# Side-chain substitutions in an antibody Fv against ComA

The target is ComA, a transcriptional regulatory protein from Bacilli: MESMISQDDPLSPQEKRILLGKSNQDIADTLYLSNGAVRNYTSSIFNKLSANNRVEAARIAKDKGWL

The starting antibody Fv is: VH: QVQLVQSGAEVKKPGSSVKVSCKASGGSFTRAHIHWVRQAPGQGLEWIGRINLLLDTTNYNQKFKGRATITADKSTSTAYMELSSLRSEDTAVYYCARLGVDPDVGFAYWGQGTLVTVSS VL: QIQLTQSPSSLSASVGDRVTITCSASSSVFNMYWYQQKPGKAPKAWIYYTDNLASGVPSRFSGSGSGTDYTLTISSLQPEDFATYYCQQNGGTSWTFGGGTKVEIK

Structure prediction before any mutation:
Amino acid sequence: MESMISQDDPLSPQEKRILLGKSNQDIADTLYLSNGAVRNYTSSIFNKLSANNRVEAARIAKDKGWL
Amino acid sequence: QVQLVQSGAEVKKPGSSVKVSCKASGGSFTRAHIHWVRQAPGQGLEWIGRINLLLDTTNYNQKFKGRATITADKSTSTAYMELSSLRSEDTAVYYCARLGVDPDVGFAYWGQGTLVTVSS
Amino acid sequence: QIQLTQSPSSLSASVGDRVTITCSASSSVFNMYWYQQKPGKAPKAWIYYTDNLASGVPSRFSGSGSGTDYTLTISSLQPEDFATYYCQQNGGTSWTFGGGTKVEIK
Repeated sequence: MESMISQDDPLSPQEKRILLGKSNQDIADTLYLSNGAVRNYTSSIFNKLSANNRVEAARIAKDKGWL
Repeated sequence: QVQLVQSGAEVKKPGSSVKVSCKASGGSFTRAHIHWVRQAPGQGLEWIGRINLLLDTTNYNQKFKGRATITADKSTSTAYMELSSLRSEDTAVYYCARLGVDPDVGFAYWGQGTLVTVSS
Repeated sequence: QIQLTQSPSSLSASVGDRVTITCSASSSVFNMYWYQQKPGKAPKAWIYYTDNLASGVPSRFSGSGSGTDYTLTISSLQPEDFATYYCQQNGGTSWTFGGGTKVEIK
């Protein structure tokens, strides 16, 4: 049940899981991705959100209603 | 495909300002990141700043703080870079550039460049 | 702000030579990007995420590195590889280019 509307949400469900993860290794294990792939996805998300780290990226996404 | 077309060459006097435009076509502009990069004659590439249209935020290279202003008009799909208090060392080709997405290959799309010459 | 130092600033080599260009960051970065620029033209994306070739880039090019030290290698230099190569790093709000390495073919 999806009760919250987040217009123009740029984050896929997988990107949100990557953004909320504790570490690249934990994300890789949970999502069955290589560590390289997780690092590259993480870098792409940070660039998309103009963020310097995961904490900042998550804050930006939460402020926009995407998390 | 994404195309970026810039305004024409400019000749400016020291102390004046220049505003270079970059019209985008192809792809979505309203979620784009438009960067500005310059290159003085015979010199390397220098990042000026960017506008993130997804977030409506800007970031600037500290070297240009207070002199560079990056804006955009979503209705015309055009980004602008204005540089004030021009000096002779600001003579350069000014490029707009856009990030590639999926995959993020860095600056995948570049304008043709705008030569700005600052001379007395 | 992270500074990138490329070495050498220029080099001259023969067709078929192995060429290595280095890029050293003043502090650790996640990834390195590389661009090729020919005279009179805008730069082209060449290598992204340290070791991935952009579309159309010949397989004789490779990238490697981690932390502060990164390289671009051309395994067998060809005449069309005459260009200047720039490394570039990005972090959300700050982007930096290296000074460039001009590759000349003898």

HC and LC denote the antibody's heavy and light chains, and numbering runs sequentially along each chain shown. All structures and binding changes here are computed by a model, not measured.

The site spans helix and loop residues of ComA. The LC meets target R39, N40 and F46, along with the loop residues A51 and N52. The HC hydrogen-bonds to target N47, K48 and S50 and covers a largely nonpolar patch formed by P10, L49, I60, K64 and W66.

## 1. LC N31W

By the model, LC N31W is less likely to bind than the starting design. The asparagine in CDR-L1 hydrogen-bonds to target R39, and a bulky indole probably cannot replace its amide. The mutant has no reliable pose, so its own contacts are unknown.

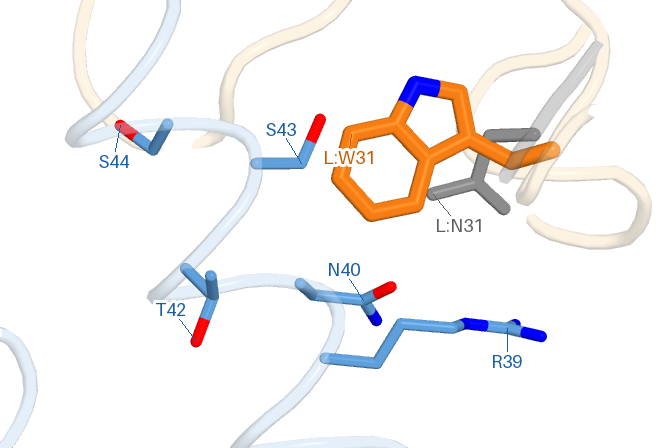
LC N31W is overlaid on the earlier pose near target R39, N40 and S43, with the old side chain gray, the new one orange and target residues blue. Throughout, dashed lines are the polar contacts of just the one model drawn; the discussion ignores those that don't recur across predictions.

## 2. HC R31V

HC R31V lowers the predicted likelihood of binding. The arginine in CDR-H1 only grazes target D8, D9 and P10, and the valine cannot be placed with confidence. A positive charge may be useful near these aspartates even without close contact.

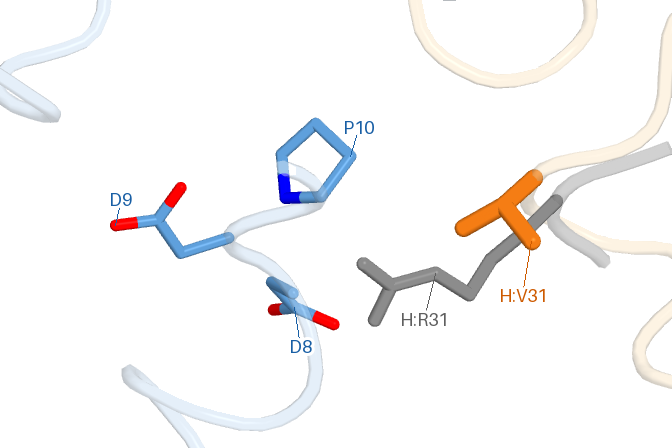
HC R31V is shown beside target D8, D9 and P10.

## 3. LC T93S

With LC T93S, the model finds binding less likely. This CDR-L3 threonine hydrogen-bonds to target N52 through both backbone and side chain. Serine retains the hydroxyl, so the missing methyl group may matter for packing or loop shape, though the mutant's geometry is uncertain.

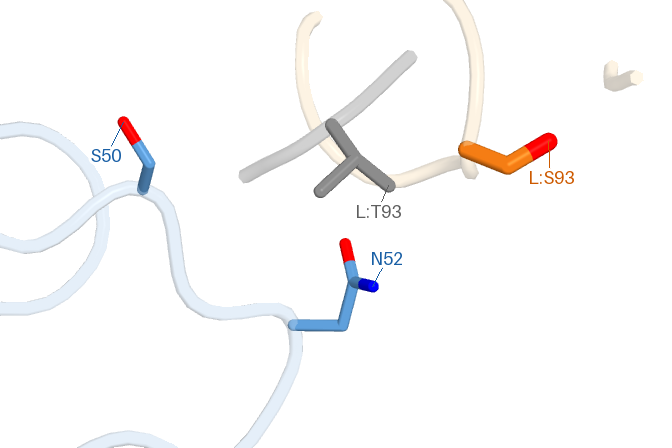
LC T93S is laid onto the earlier pose beside target S50 and N52.

## 4. HC R50A

The HC R50A mutant is predicted to be less likely to bind. The arginine in CDR-H2 hydrogen-bonds to target S50. No dependable pose emerges for alanine, but its methyl group cannot supply that bond, which plausibly explains the decline.

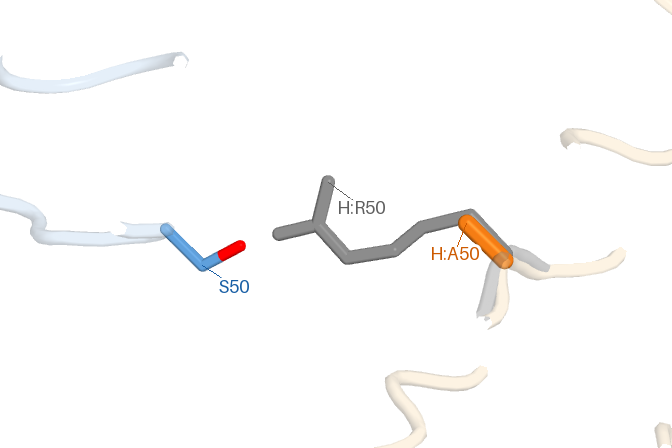
HC R50A is superimposed on the earlier pose next to target S50.

## 5. HC L54F

HC L54F makes binding less likely in the model. The CDR-H2 leucine rests against target P10 and W66. Phenylalanine is also hydrophobic, but its larger, rigid ring may fit poorly here; its placement remains unresolved.

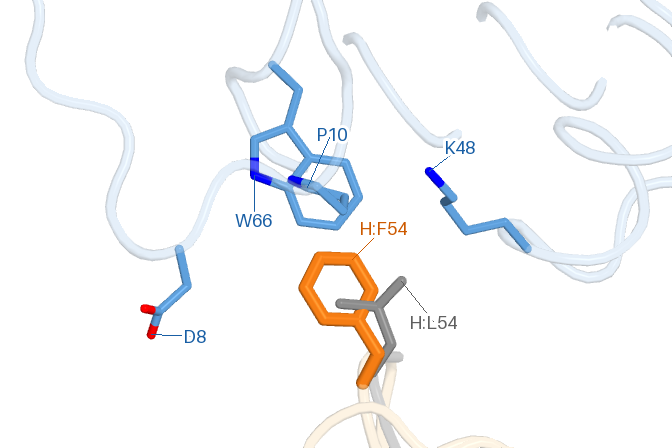
HC L54F is overlaid on the earlier pose with target D8, P10, K48 and W66.

## 6. HC R31L

The model rates HC R31L less likely to bind than the start. Leucine, like valine, replaces arginine's glancing contact with target D8, D9 and P10 and yields no trustworthy pose. Both nonpolar replacements fare worse despite their different shapes, which is consistent with a role for charge.

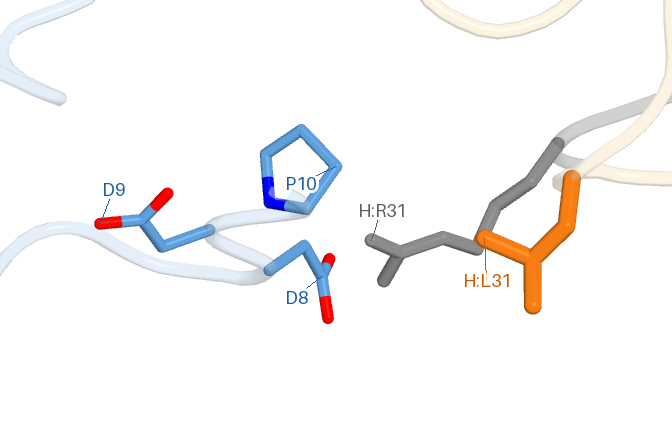
HC R31L is set on the earlier pose near target D8, D9 and P10.

## 7. LC N52W

Predicted binding becomes less likely with LC N52W. The CDR-L2 asparagine only brushes target N40, and the tryptophan's position is uncertain. The contacts do not explain this result.

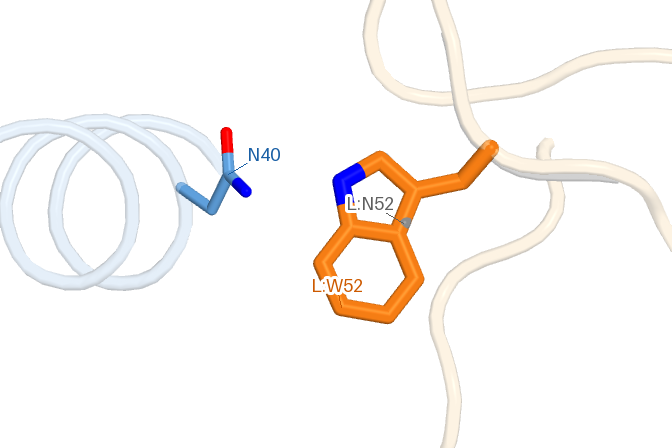
LC N52W is laid onto the earlier pose beside target N40.

## 8. LC G92M

LC G92M is less likely to bind, according to the model. The CDR-L3 glycine forms a backbone-to-backbone hydrogen bond with target A51. Adding a side chain may obstruct this close approach, although no reliable pose is available to confirm it.

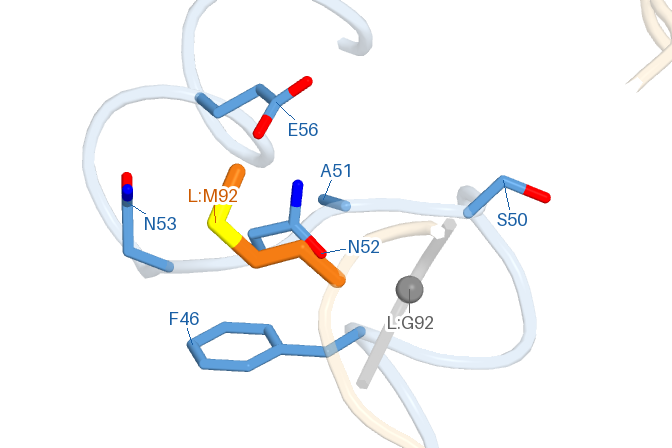
LC G92M is superimposed on the earlier pose near target F46, S50, A51 and N52.

## 9. LC F30L

LC F30L is more likely to bind, by the model, and becomes the best design so far. The CDR-L1 phenylalanine packs only against target F46. Leucine keeps that contact, also lies against target R39, T42 and S43, and hydrogen-bonds to R39 through its backbone. The smaller side chain appears to let the loop settle closer to the helix.

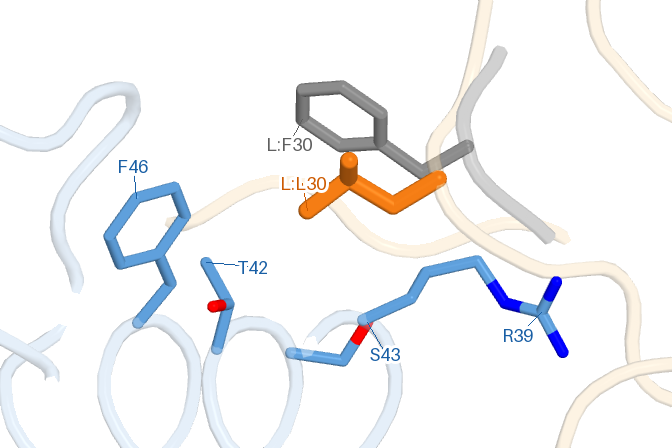
LC F30L is shown with target R39, T42, S43 and F46.

## 10. LC G92D

Added to LC F30L, LC G92D makes predicted binding far less likely. In the best design so far, the glycine backbone hydrogen-bonds to target A51 and N52; the aspartate mutant cannot be positioned reliably. Since both nonpolar methionine and charged aspartate do worse, glycine's small size or backbone freedom is probably what matters.

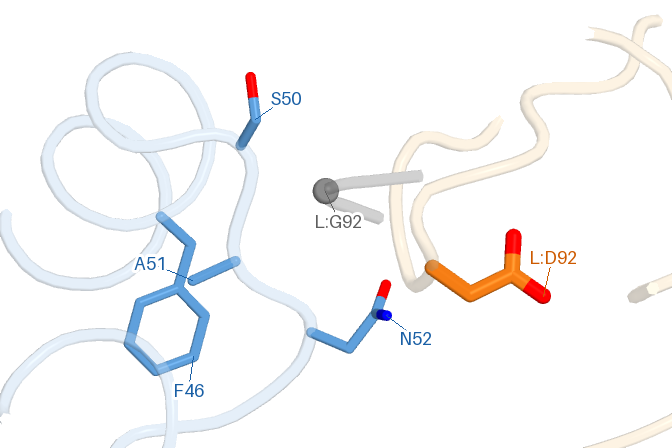
LC G92D is overlaid on the earlier pose near target F46, S50, A51 and N52.

## 11. HC N52D

The model judges HC N52D far less likely to bind. This CDR-H2 asparagine hydrogen-bonds to target S50 and the backbone of target K48. Aspartate has nearly the same shape but adds a charge and lacks the amide's hydrogen-bond donor. Either difference could be responsible, and the mutant's contacts are undetermined.

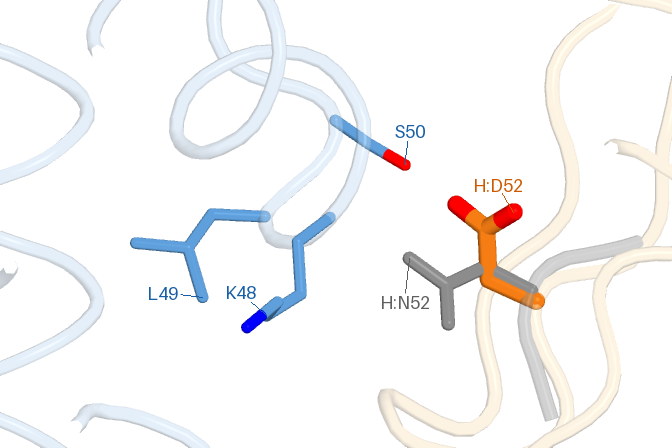
HC N52D is set on the earlier pose beside target K48, L49 and S50.

## 12. LC G91F

LC G91F sharply reduces the modelled likelihood of binding. The glycine makes only marginal contact with target A51 and N52, and the mutant has no well-defined pose. Lost contacts explain little here, but a large ring might distort CDR-L3, whose next residues bond to the target.

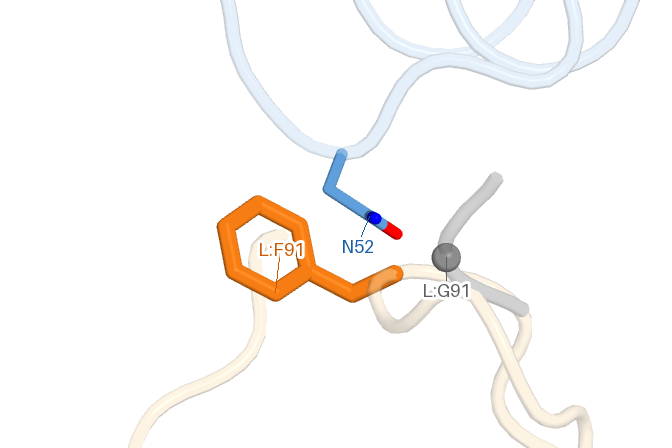
LC G91F is laid onto the earlier pose next to target N52.

## 13. LC W95H

With LC W95H, the model finds binding more likely, and the substitution is carried forward alongside LC F30L. The CDR-L3 tryptophan packs against target N47, whereas histidine hardly reaches it. The backbone hydrogen bond between LC G92 and target A51 also disappears. These losses do not explain the gain, though a smaller, more polar ring may relieve crowding.

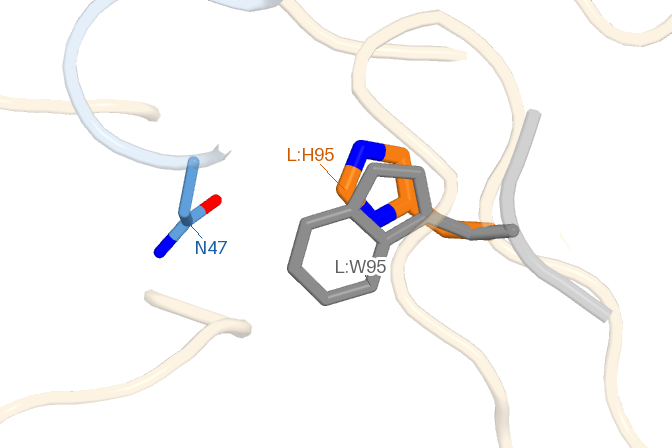
LC W95H is shown beside target N47.

## 14. LC N31L

LC N31L is predicted to be far less likely to bind than the best design so far. The asparagine now hydrogen-bonds to target N40 as well as R39. Leucine's placement is uncertain, but its side chain can form neither bond. Together with LC N31W, this suggests a need for a compact polar group.

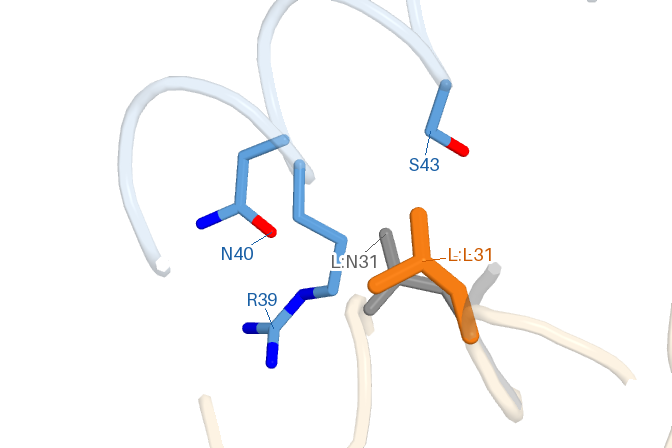
LC N31L is superimposed on the earlier pose near target R39, N40 and S43.

## 15. LC Y49Q

LC Y49Q makes binding far more likely in the model and joins the retained substitutions. In the preceding best design, this CDR-L2 tyrosine lies against target N40 but lacks the hydrogen bond to its backbone seen at the start. Glutamine provides both the packing and the bond.

CDR-H3 gains contacts too: HC V101 packs against target N47 and K48, and HC D104 against target S44. The slimmer, flexible side chain may allow both chains to sit more snugly on the helix.

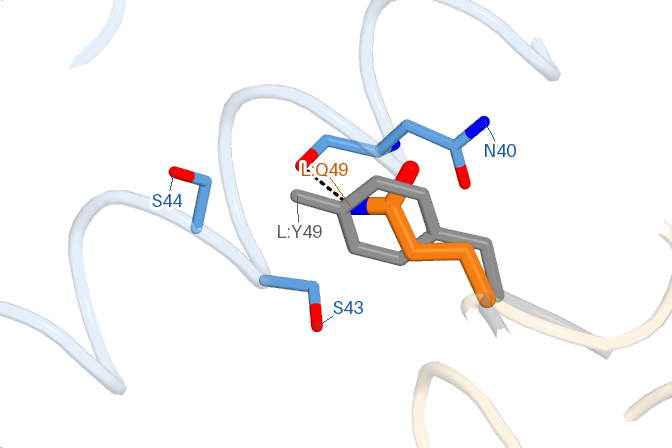
LC Y49Q is shown with target N40, S43 and S44.

## 16. HC L55I

HC L55I leaves the predicted likelihood of binding essentially unchanged and is not kept. The CDR-H2 leucine contacts target L49, I60, K64 and W66. Isoleucine loses L49, retains the others and adds a hydrogen bond from its backbone to K64. Elsewhere, HC R31 gains packing against target D8, and HC L54 against target K48. The gains and the loss apparently offset one another.

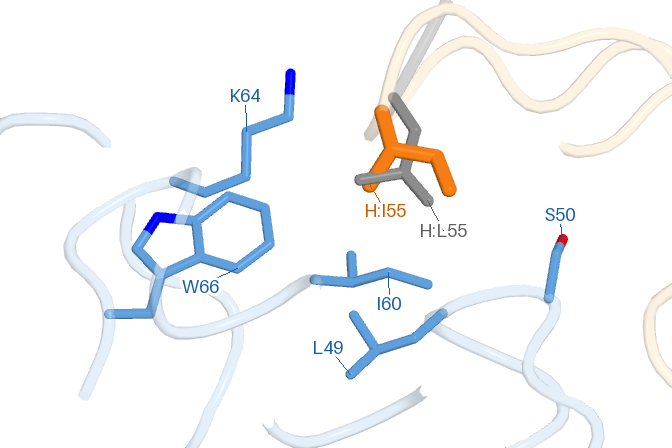
HC L55I is shown among target L49, S50, I60, K64 and W66.

## The final design and what ComA wants from a binder

The best design overall is mutant 15, which combines LC F30L, W95H and Y49Q: VH: QVQLVQSGAEVKKPGSSVKVSCKASGGSFTRAHIHWVRQAPGQGLEWIGRINLLLDTTNYNQKFKGRATITADKSTSTAYMELSSLRSEDTAVYYCARLGVDPDVGFAYWGQGTLVTVSS VL: QIQLTQSPSSLSASVGDRVTITCSASSSVLNMYWYQQKPGKAPKAWIYQTDNLASGVPSRFSGSGSGTDYTLTISSLQPEDFATYYCQQNGGTSHTFGGGTKVEIK

By the model, it is far more likely to bind than the start, although its interface is predicted with only moderate confidence.

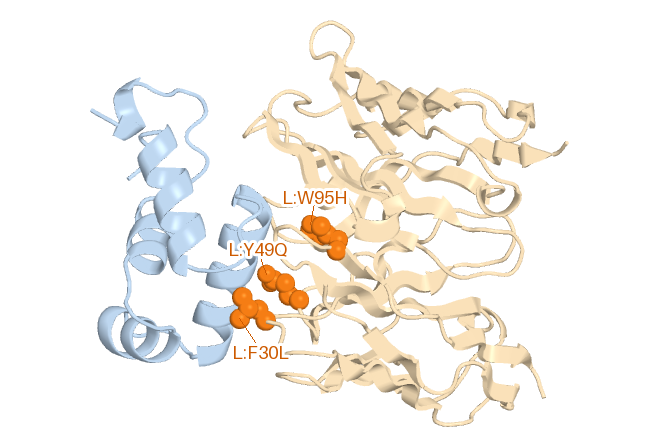
The final complex is shown with ComA pale blue, the Fv pale orange and the side chains that differ from the start as orange spheres.

Along the target helix from R39 to N47, the predictions favor moderately sized side chains over large aromatics: leucine at LC 30 for packing, amides at LC 31 and 49 for hydrogen bonding, and histidine over tryptophan at LC 95. In the final model, LC Y33 and N90 and HC V101 and D104 also engage this helix, and HC D102 forms a salt bridge with target K48, but no substitution tests these positions.

Around target K48 and S50, the model prefers the hydrogen-bond donors HC R50 and N52. The patch around target W66 suits aliphatic residues, with leucine at HC 54 and leucine or isoleucine at HC 55. Arginine is favored at HC 31 near the target's acidic loop, as are LC G91, G92 and T93 beside target A51 and N52.

The predictions argue against adding side chains to those glycines, replacing polar contacts with hydrophobic groups, or introducing large rings at LC 31, LC 52 or HC 54. Even conservative substitutions, such as HC N52D and LC T93S, can make predicted binding less likely.